# A nanobody against an Enterococcus prophage maintenance system killer protein

A lysine on one of the target's helices stood out at this site. In the starting model, it paired its charge with binder aspartates, lay against a binder leucine and joined the binder's backbone through a hydrogen bond. The target was the prophage maintenance system killer protein from Enterococcus, possibly just one domain of it, and the binder was a nanobody. All structures and outcomes here were predicted by computation, and none was tested experimentally.

Target: MTIYLTAKDIIRTNAKVISRFSEGETIGVKEAHSLDMTIKQPSQAVFEKELYPTIYDKASILVINLVTKRPFHNGNKRTAFVAKITFLELNGYTTSFSQQEAIHFILDITVIDTPTT

Starting nanobody: QVQLQESGGGLVAAGGSLRLSCAASGNTSSIAGMGWYRQAPGKERELVASISIVGRTYYADSVKGRFTISRDNAKNTVYLAMASLKPEDTAVYYCAADEAPLSVVILPILDQWDYWGQGTQVTVSS

A model of the two together, with the target as the first chain:
Amino acid sequence: MTIYLTAKDIIRTNAKVISRFSEGETIGVKEAHSLDMTIKQPSQAVFEKELYPTIYDKASILVINLVTKRPFHNGNKRTAFVAKITFLELNGYTTSFSQQEAIHFILDITVIDTPTT
Amino acid sequence: QVQLQESGGGLVAAGGSLRLSCAASGNTSSIAGMGWYRQAPGKERELVASISIVGRTYYADSVKGRFTISRDNAKNTVYLAMASLKPEDTAVYYCAADEAPLSVVILPILDQWDYWGQGTQVTVSS
Repeated sequence: MTIYLTAKDIIRTNAKVISRFSEGETIGVKEAHSLDMTIKQPSQAVFEKELYPTIYDKASILVINLVTKRPFHNGNKRTAFVAKITFLELNGYTTSFSQQEAIHFILDITVIDTPTT
Repeated sequence: QVQLQESGGGLVAAGGSLRLSCAASGNTSSIAGMGWYRQAPGKERELVASISIVGRTYYADSVKGRFTISRDNAKNTVYLAMASLKPEDTAVYYCAADEAPLSVVILPILDQWDYWGQGTQVTVSS
């Protein structure tokens, strides 16, 4: 059974990311409809067949939507990175990077658009 | 609100073992991540271990192989089993909990845990 992130989970993630790395930037949802769609798409099914059947597929569409639809005022890319790693870990996958590597990715995320981790 | 209560601290000889417990009470269904921090006199607070709601764990390098974090979700309790204790493990140990289901690697980086315990002293004598 897949464990999905809720809107509340992702909103809290955005707030923590901004507070830690971008203090002073506006926290919160800019486009609530966009966030709702972002959260629901990984579990979407047509005729009871999932459109995103693997955990990797689900993580990928979650990240793509956060980055491209930008439902938050700020920190959409950083939120997407943290949400990806969190989603993967909740569903049985581990990451191969250190905390220092994670810090560097988060700080640089606006320059790097195609992380594999 | 959630309240955290640590127990199990004390004095132990070097090479010994100790088991810390942290019981959560209040709105415990909101808790996702839990962890242990420690602070020795004159030093900054540091992460010891973290554990996710699904049991994924992360350890500081200084304690890998000697300490084990675990949780009992039915009892809303997190544990830290400490073995092969050294004098440098002497510190006040703090339980922390968070409502966001963040990665065990990432949550300590953000270091914005929602709840903290009062701390329990661990003293390792040489």

Numbering ran sequentially along each chain, without an antibody scheme. The binder's CDR3 loop made most of the contacts, helped by CDR2. Each mutant was built on and compared with the best design so far, called the reference.

## Around the target's E89

Y58A in CDR2 and S103Y in CDR3, when placed in the starting design, seemed strongly unfavorable to predicted binding. Y58 had hydrogen-bonded to the target's Q99, which alanine no longer reached. S103 had nestled against the target's I85 and formed hydrogen bonds with T86 and E89, whereas tyrosine only leaned on E89. The ring may have been too bulky, though either edit could have caused the loss.

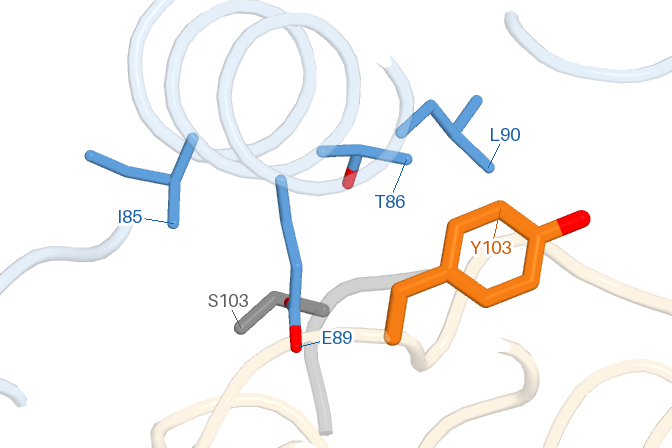
S103Y, with the old side chain in gray, the new one in orange and the target's I85, T86, E89 and L90 in blue. In every panel, a dashed line is a polar contact in that particular model; the text counts only contacts that most of the models share.

The next mutant combined S103P and Q112M in CDR3, and was predicted to bind more weakly than the reference. Methionine kept the backbone bond to the target's K16 and added contact with K16 and S19. Proline touched the target's I85 and T86 but lost serine's hydrogen bonds. With neither a hydroxyl nor a backbone NH, it was the likelier cause.

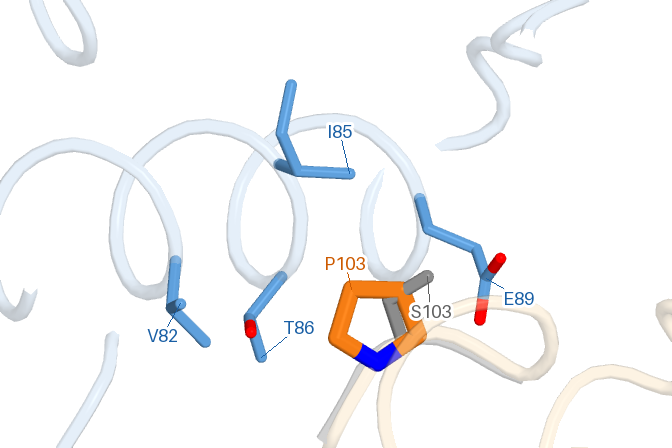
S103P beside the target's V82, I85, T86 and E89.

## The target's R12 to F21 stretch

For A100V in CDR3, the computed call was better. Alanine had only grazed the target's R12 and K16, while valine rested against both and against D9. Arginine and lysine have long hydrocarbon stems beneath their charged tips, and the larger side chain probably covered these more fully. This mutant became the reference.

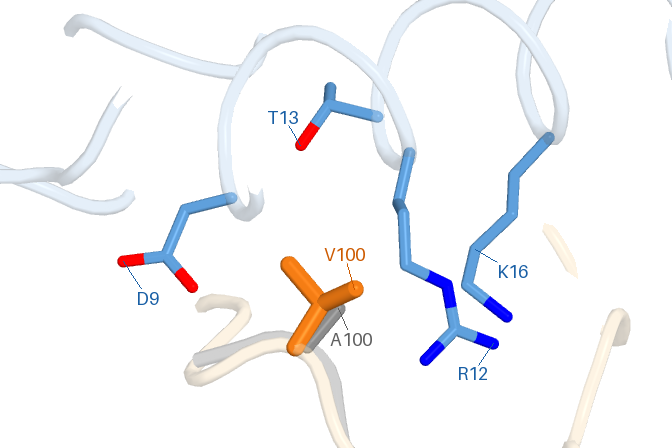
A100V among the target's D9, R12, T13 and K16.

The mutant carrying L102N and L110W, both in CDR3, was judged a severely impaired binder in the model. Position 102 made little contact before or after. L110 had sat against the target's V17, R20 and F21, but tryptophan lay toward T13, K16, V17 and V82 instead. The binder's S103 also lost its backbone bond to the target's T86, suggesting that the loop had been disturbed.

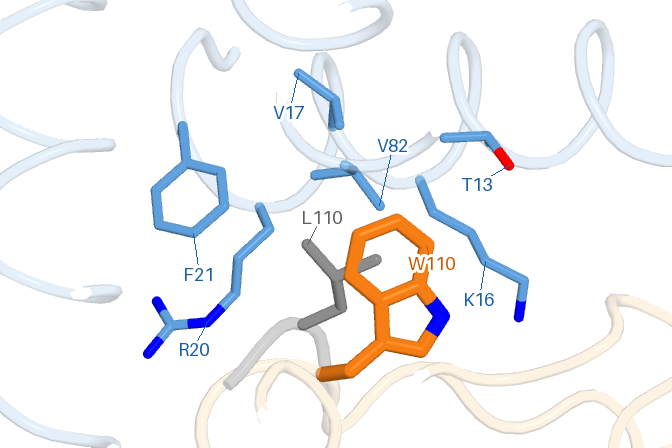
L110W with the target's T13, K16, V17, R20, F21 and V82.

Following I109E and L110Y in CDR3, predicted affinity fell sharply. The model gave no reliable placement for this mutant, so its contacts could not be read. I109 had lain against the target's F21, Q99, A102 and I103, a largely nonpolar surface where a charge would probably be costly, and tyrosine added bulk next door.

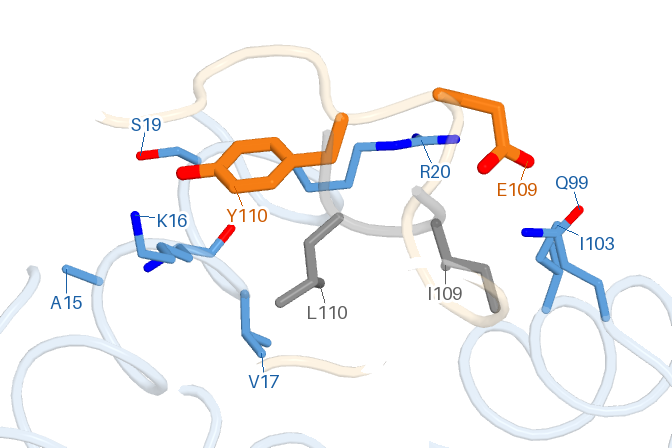
I109E and L110Y, laid onto the earlier design's pose, near the target's K16, V17, R20, Q99 and I103.

## Along the length of CDR3

Relative to the reference, P101G with I106L made the modelled interaction much weaker. Leucine kept isoleucine's contacts with the target's V82 and I85 and added F81. Glycine gave up most of proline's contact with the target's D9 and L90, and the binder's E99 lost its salt bridge to the target's R12. Removing a side chain and loosening the backbone at 101 plausibly outweighed any gain at 106.

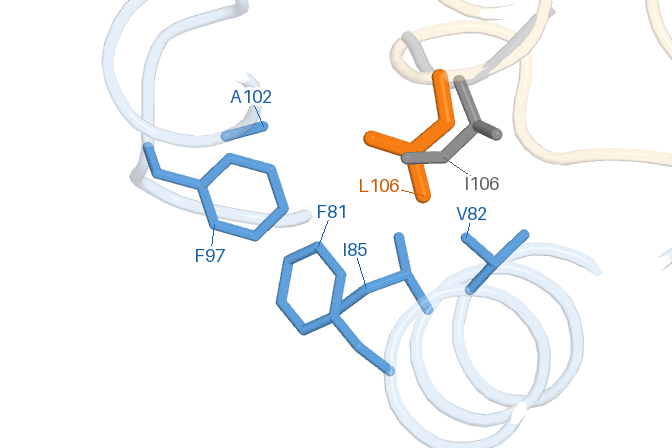
I106L beside the target's F81, V82, I85, F97 and A102.

I109Y alone appeared highly unfavorable to predicted binding. Tyrosine kept the backbone bond to the target's R20 and the contact with I103, but lost F21, Q99 and A102. The neighboring binder residue L110 also came away from the target's V17. The space apparently suited a compact aliphatic group better than a long aromatic one.

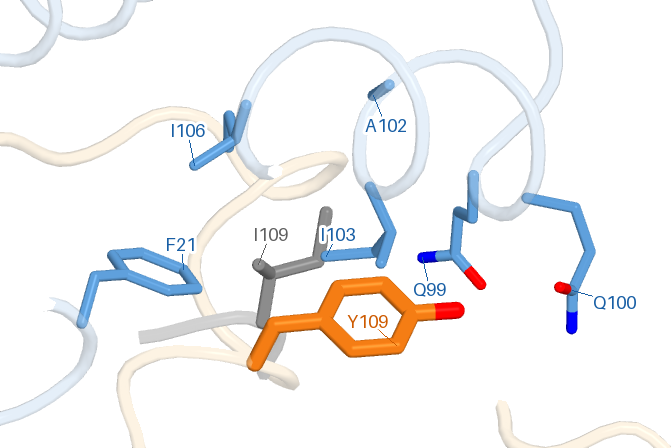
I109Y near the target's F21, Q99, A102, I103 and I106.

A mutant with I53V in CDR2 and V100A in CDR3 was expected to bind less tightly than the reference. Position 53 only brushed the target's L90 in either form. The restored alanine touched the target's R12 but let go of D9 and K16, supporting the inference that valine usefully filled this spot.

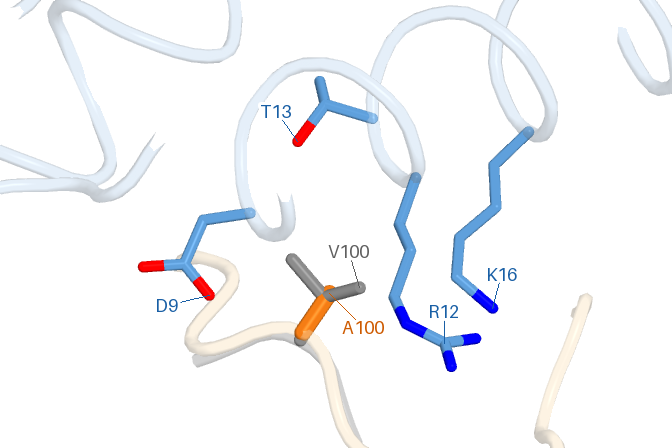
V100A with the target's D9, R12, T13 and K16.

## The target's F81 to Q99 surface

For Y58H with S103D, the predicted result was no real difference. Histidine lost tyrosine's hydrogen bond and most of its contact with the target's Q99. Aspartate kept serine's contacts with the target's I85 and E89 and the backbone bond to T86, but brought a negative charge close to E89. The contacts did not explain why these changes cost so little, although aspartate's modest size may have helped.

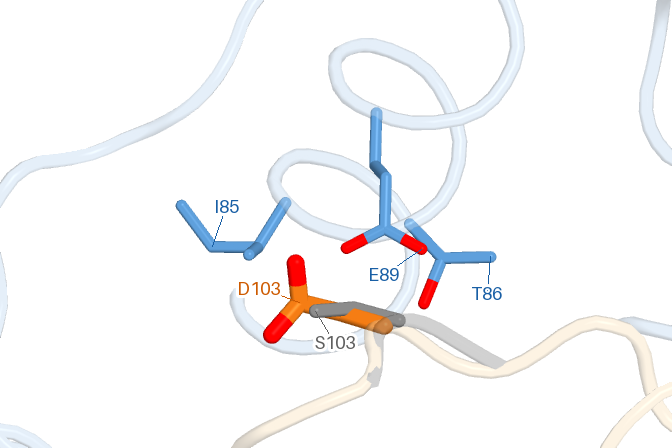
S103D next to the target's I85, T86 and E89.

The mutant with V104A and I106M in CDR3 earned the verdict of an improved binder in the model. Alanine shed valine's side-chain contact with the target's E89 but kept the backbone bond. Methionine retained the target's V82 and I85 and also reached F81 and F97. Its long, flexible side chain probably suited this hydrophobic pocket, though neither edit was tested alone. Both were carried into the new reference.

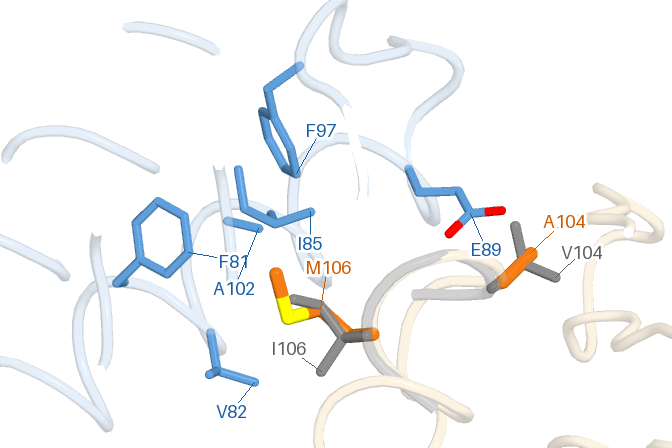
I106M and V104A with the target's F81, V82, I85, E89, F97 and A102.

After I53L and Y58F in CDR2, computed affinity was roughly maintained. Position 53 went from faint contact with the target's L90 to none that persisted. Phenylalanine still lay against the target's Q99 without the hydrogen bond, so tyrosine's hydroxyl seemed dispensable here. The reference stayed unchanged.

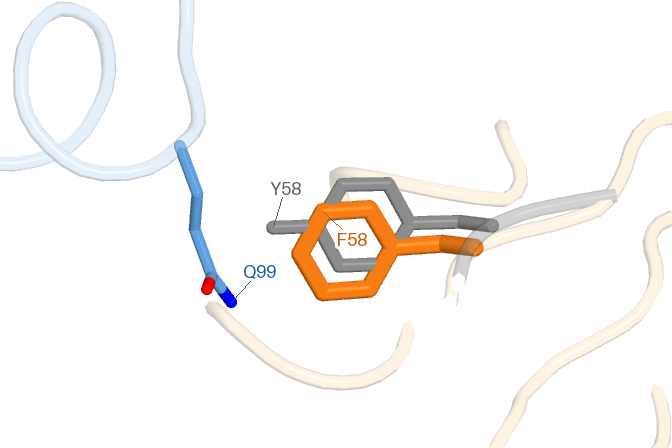
Y58F beside the target's Q99.

## Where CDR3 met the target's helices

Compared with the reference, L110Q made the predicted interaction far weaker. Leucine had rested on the target's V17 and V82, whereas glutamine touched K16 instead. The binder shifted, its E99 lost the salt bridge to the target's R12, and its M106 left the target's I85. A polar amide was probably a poor partner for the valines, and leucine may have helped to seat the whole loop.

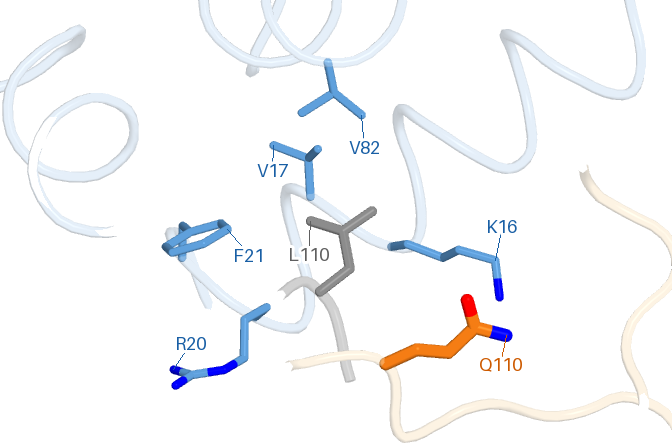
L110Q among the target's K16, V17, R20, F21 and V82.

Together, E99Y and S103G in CDR3 seemed very unfavorable to modelled binding. Tyrosine still touched the target's R12 but could not replace glutamate's salt bridge. Glycine lost serine's contact with the target's I85 and only skimmed T86 and E89. Lost charge pairing and a looser fit could each have contributed.

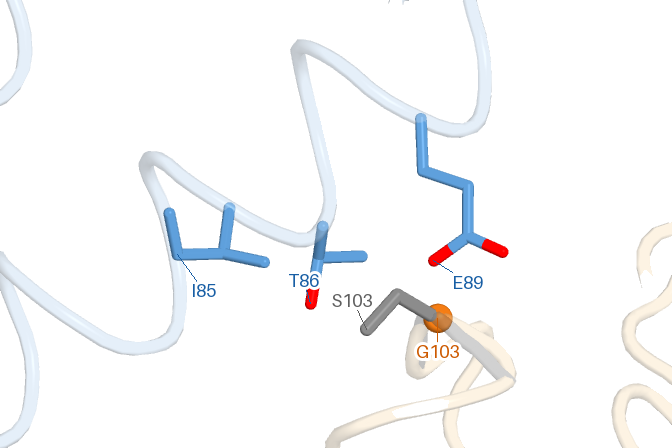
S103G near the target's I85, T86 and E89.

The mutant bearing S52H in CDR2 and I109D in CDR3 was predicted to bind far more weakly. No dependable arrangement of the complex emerged. In the reference, S52 had hydrogen-bonded to the target's E89, and I109 had lain against the target's Q99 and I103. As with glutamate earlier, a charge at 109 was a likely problem, but the bulkier histidine could not be ruled out.

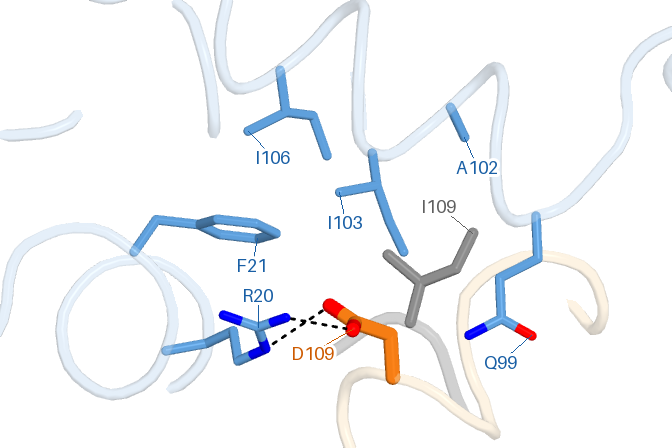
I109D with the target's R20, F21, Q99, A102, I103 and I106.

For V105Y with L110F in CDR3, the computed call was much worse. Valine had touched only the target's F97, while tyrosine spread from T95 to A102 and hydrogen-bonded to the F97 backbone. Phenylalanine kept the target's V17 and V82 and added K16, R20 and F21, although the binder's S103 lost the target's I85. This broader contact did not account for the result, but every mutant with an aromatic residue at 110 had fared badly.

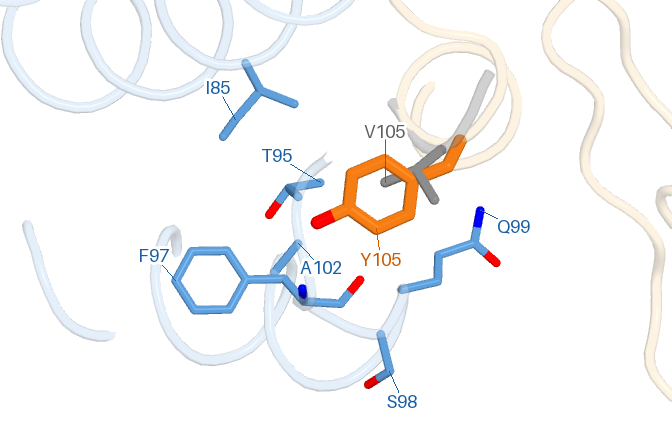
V105Y beside the target's I85, T95, F97, S98, Q99 and A102.

The verdict on P101T with I109V was a better binder, by prediction. Threonine kept proline's contact with the target's L90 and formed a hydrogen bond to D9. Valine preserved isoleucine's backbone bond to the target's R20 and its contacts with Q99 and I103, and added A102. The binder's Y58 and P108 also gained hydrogen bonds to the target's Q99. The new polar bond, a closer fit at 109, or both may have helped, and both edits were kept.

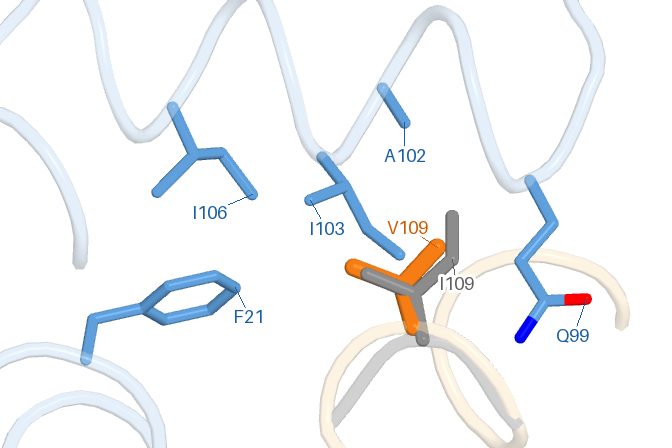
I109V near the target's F21, Q99, A102, I103 and I106.

## The interface as a whole

That mutant was the best design overall, carrying A100V, P101T, V104A, I106M and I109V. Its interface was modelled with confidence, and it was predicted to bind far better than the starting nanobody.

Final nanobody: QVQLQESGGGLVAAGGSLRLSCAASGNTSSIAGMGWYRQAPGKERELVASISIVGRTYYADSVKGRFTISRDNAKNTVYLAMASLKPEDTAVYYCAADEVTLSAVMLPVLDQWDYWGQGTQVTVSS

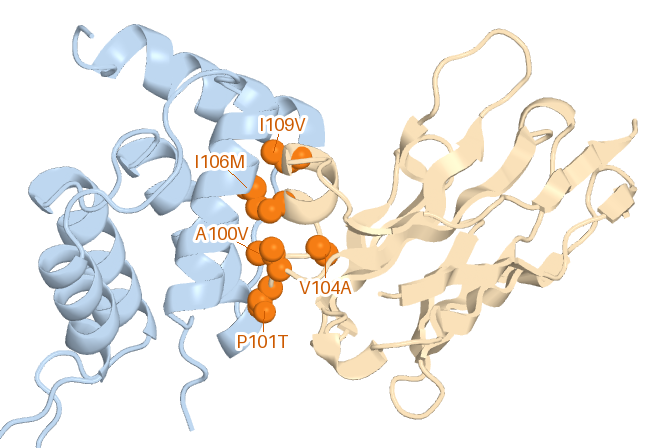
The final complex, with the target in pale blue, the binder in pale orange and the side chains that differ from the start as orange spheres.

The predictions favored a CDR3 with well-fitted aliphatic side chains. These were valine at 100 against the target's R12 and K16, methionine at 106 among F81, V82, I85 and F97, valine at 109 beside A102 and I103, and leucine at 110 on V17 and V82. Small polar residues suited the positions between, with threonine at 101 bonding to the target's D9 and serine at 103 near T86 and E89. The binder's D98 and D114 paired with the target's K16, though neither was varied. Position 58 tolerated other rings, and 104 could be as small as alanine.

The predictions disfavored tyrosine at 109 and glutamine at 110, each tested alone. Less directly, from paired edits, they argued against acids at 109, aromatics at 110, glycine at 101, and glycine, proline or tyrosine at 103. On this target, they rewarded side chains that matched the available space and polarity, and broader contact alone was not enough.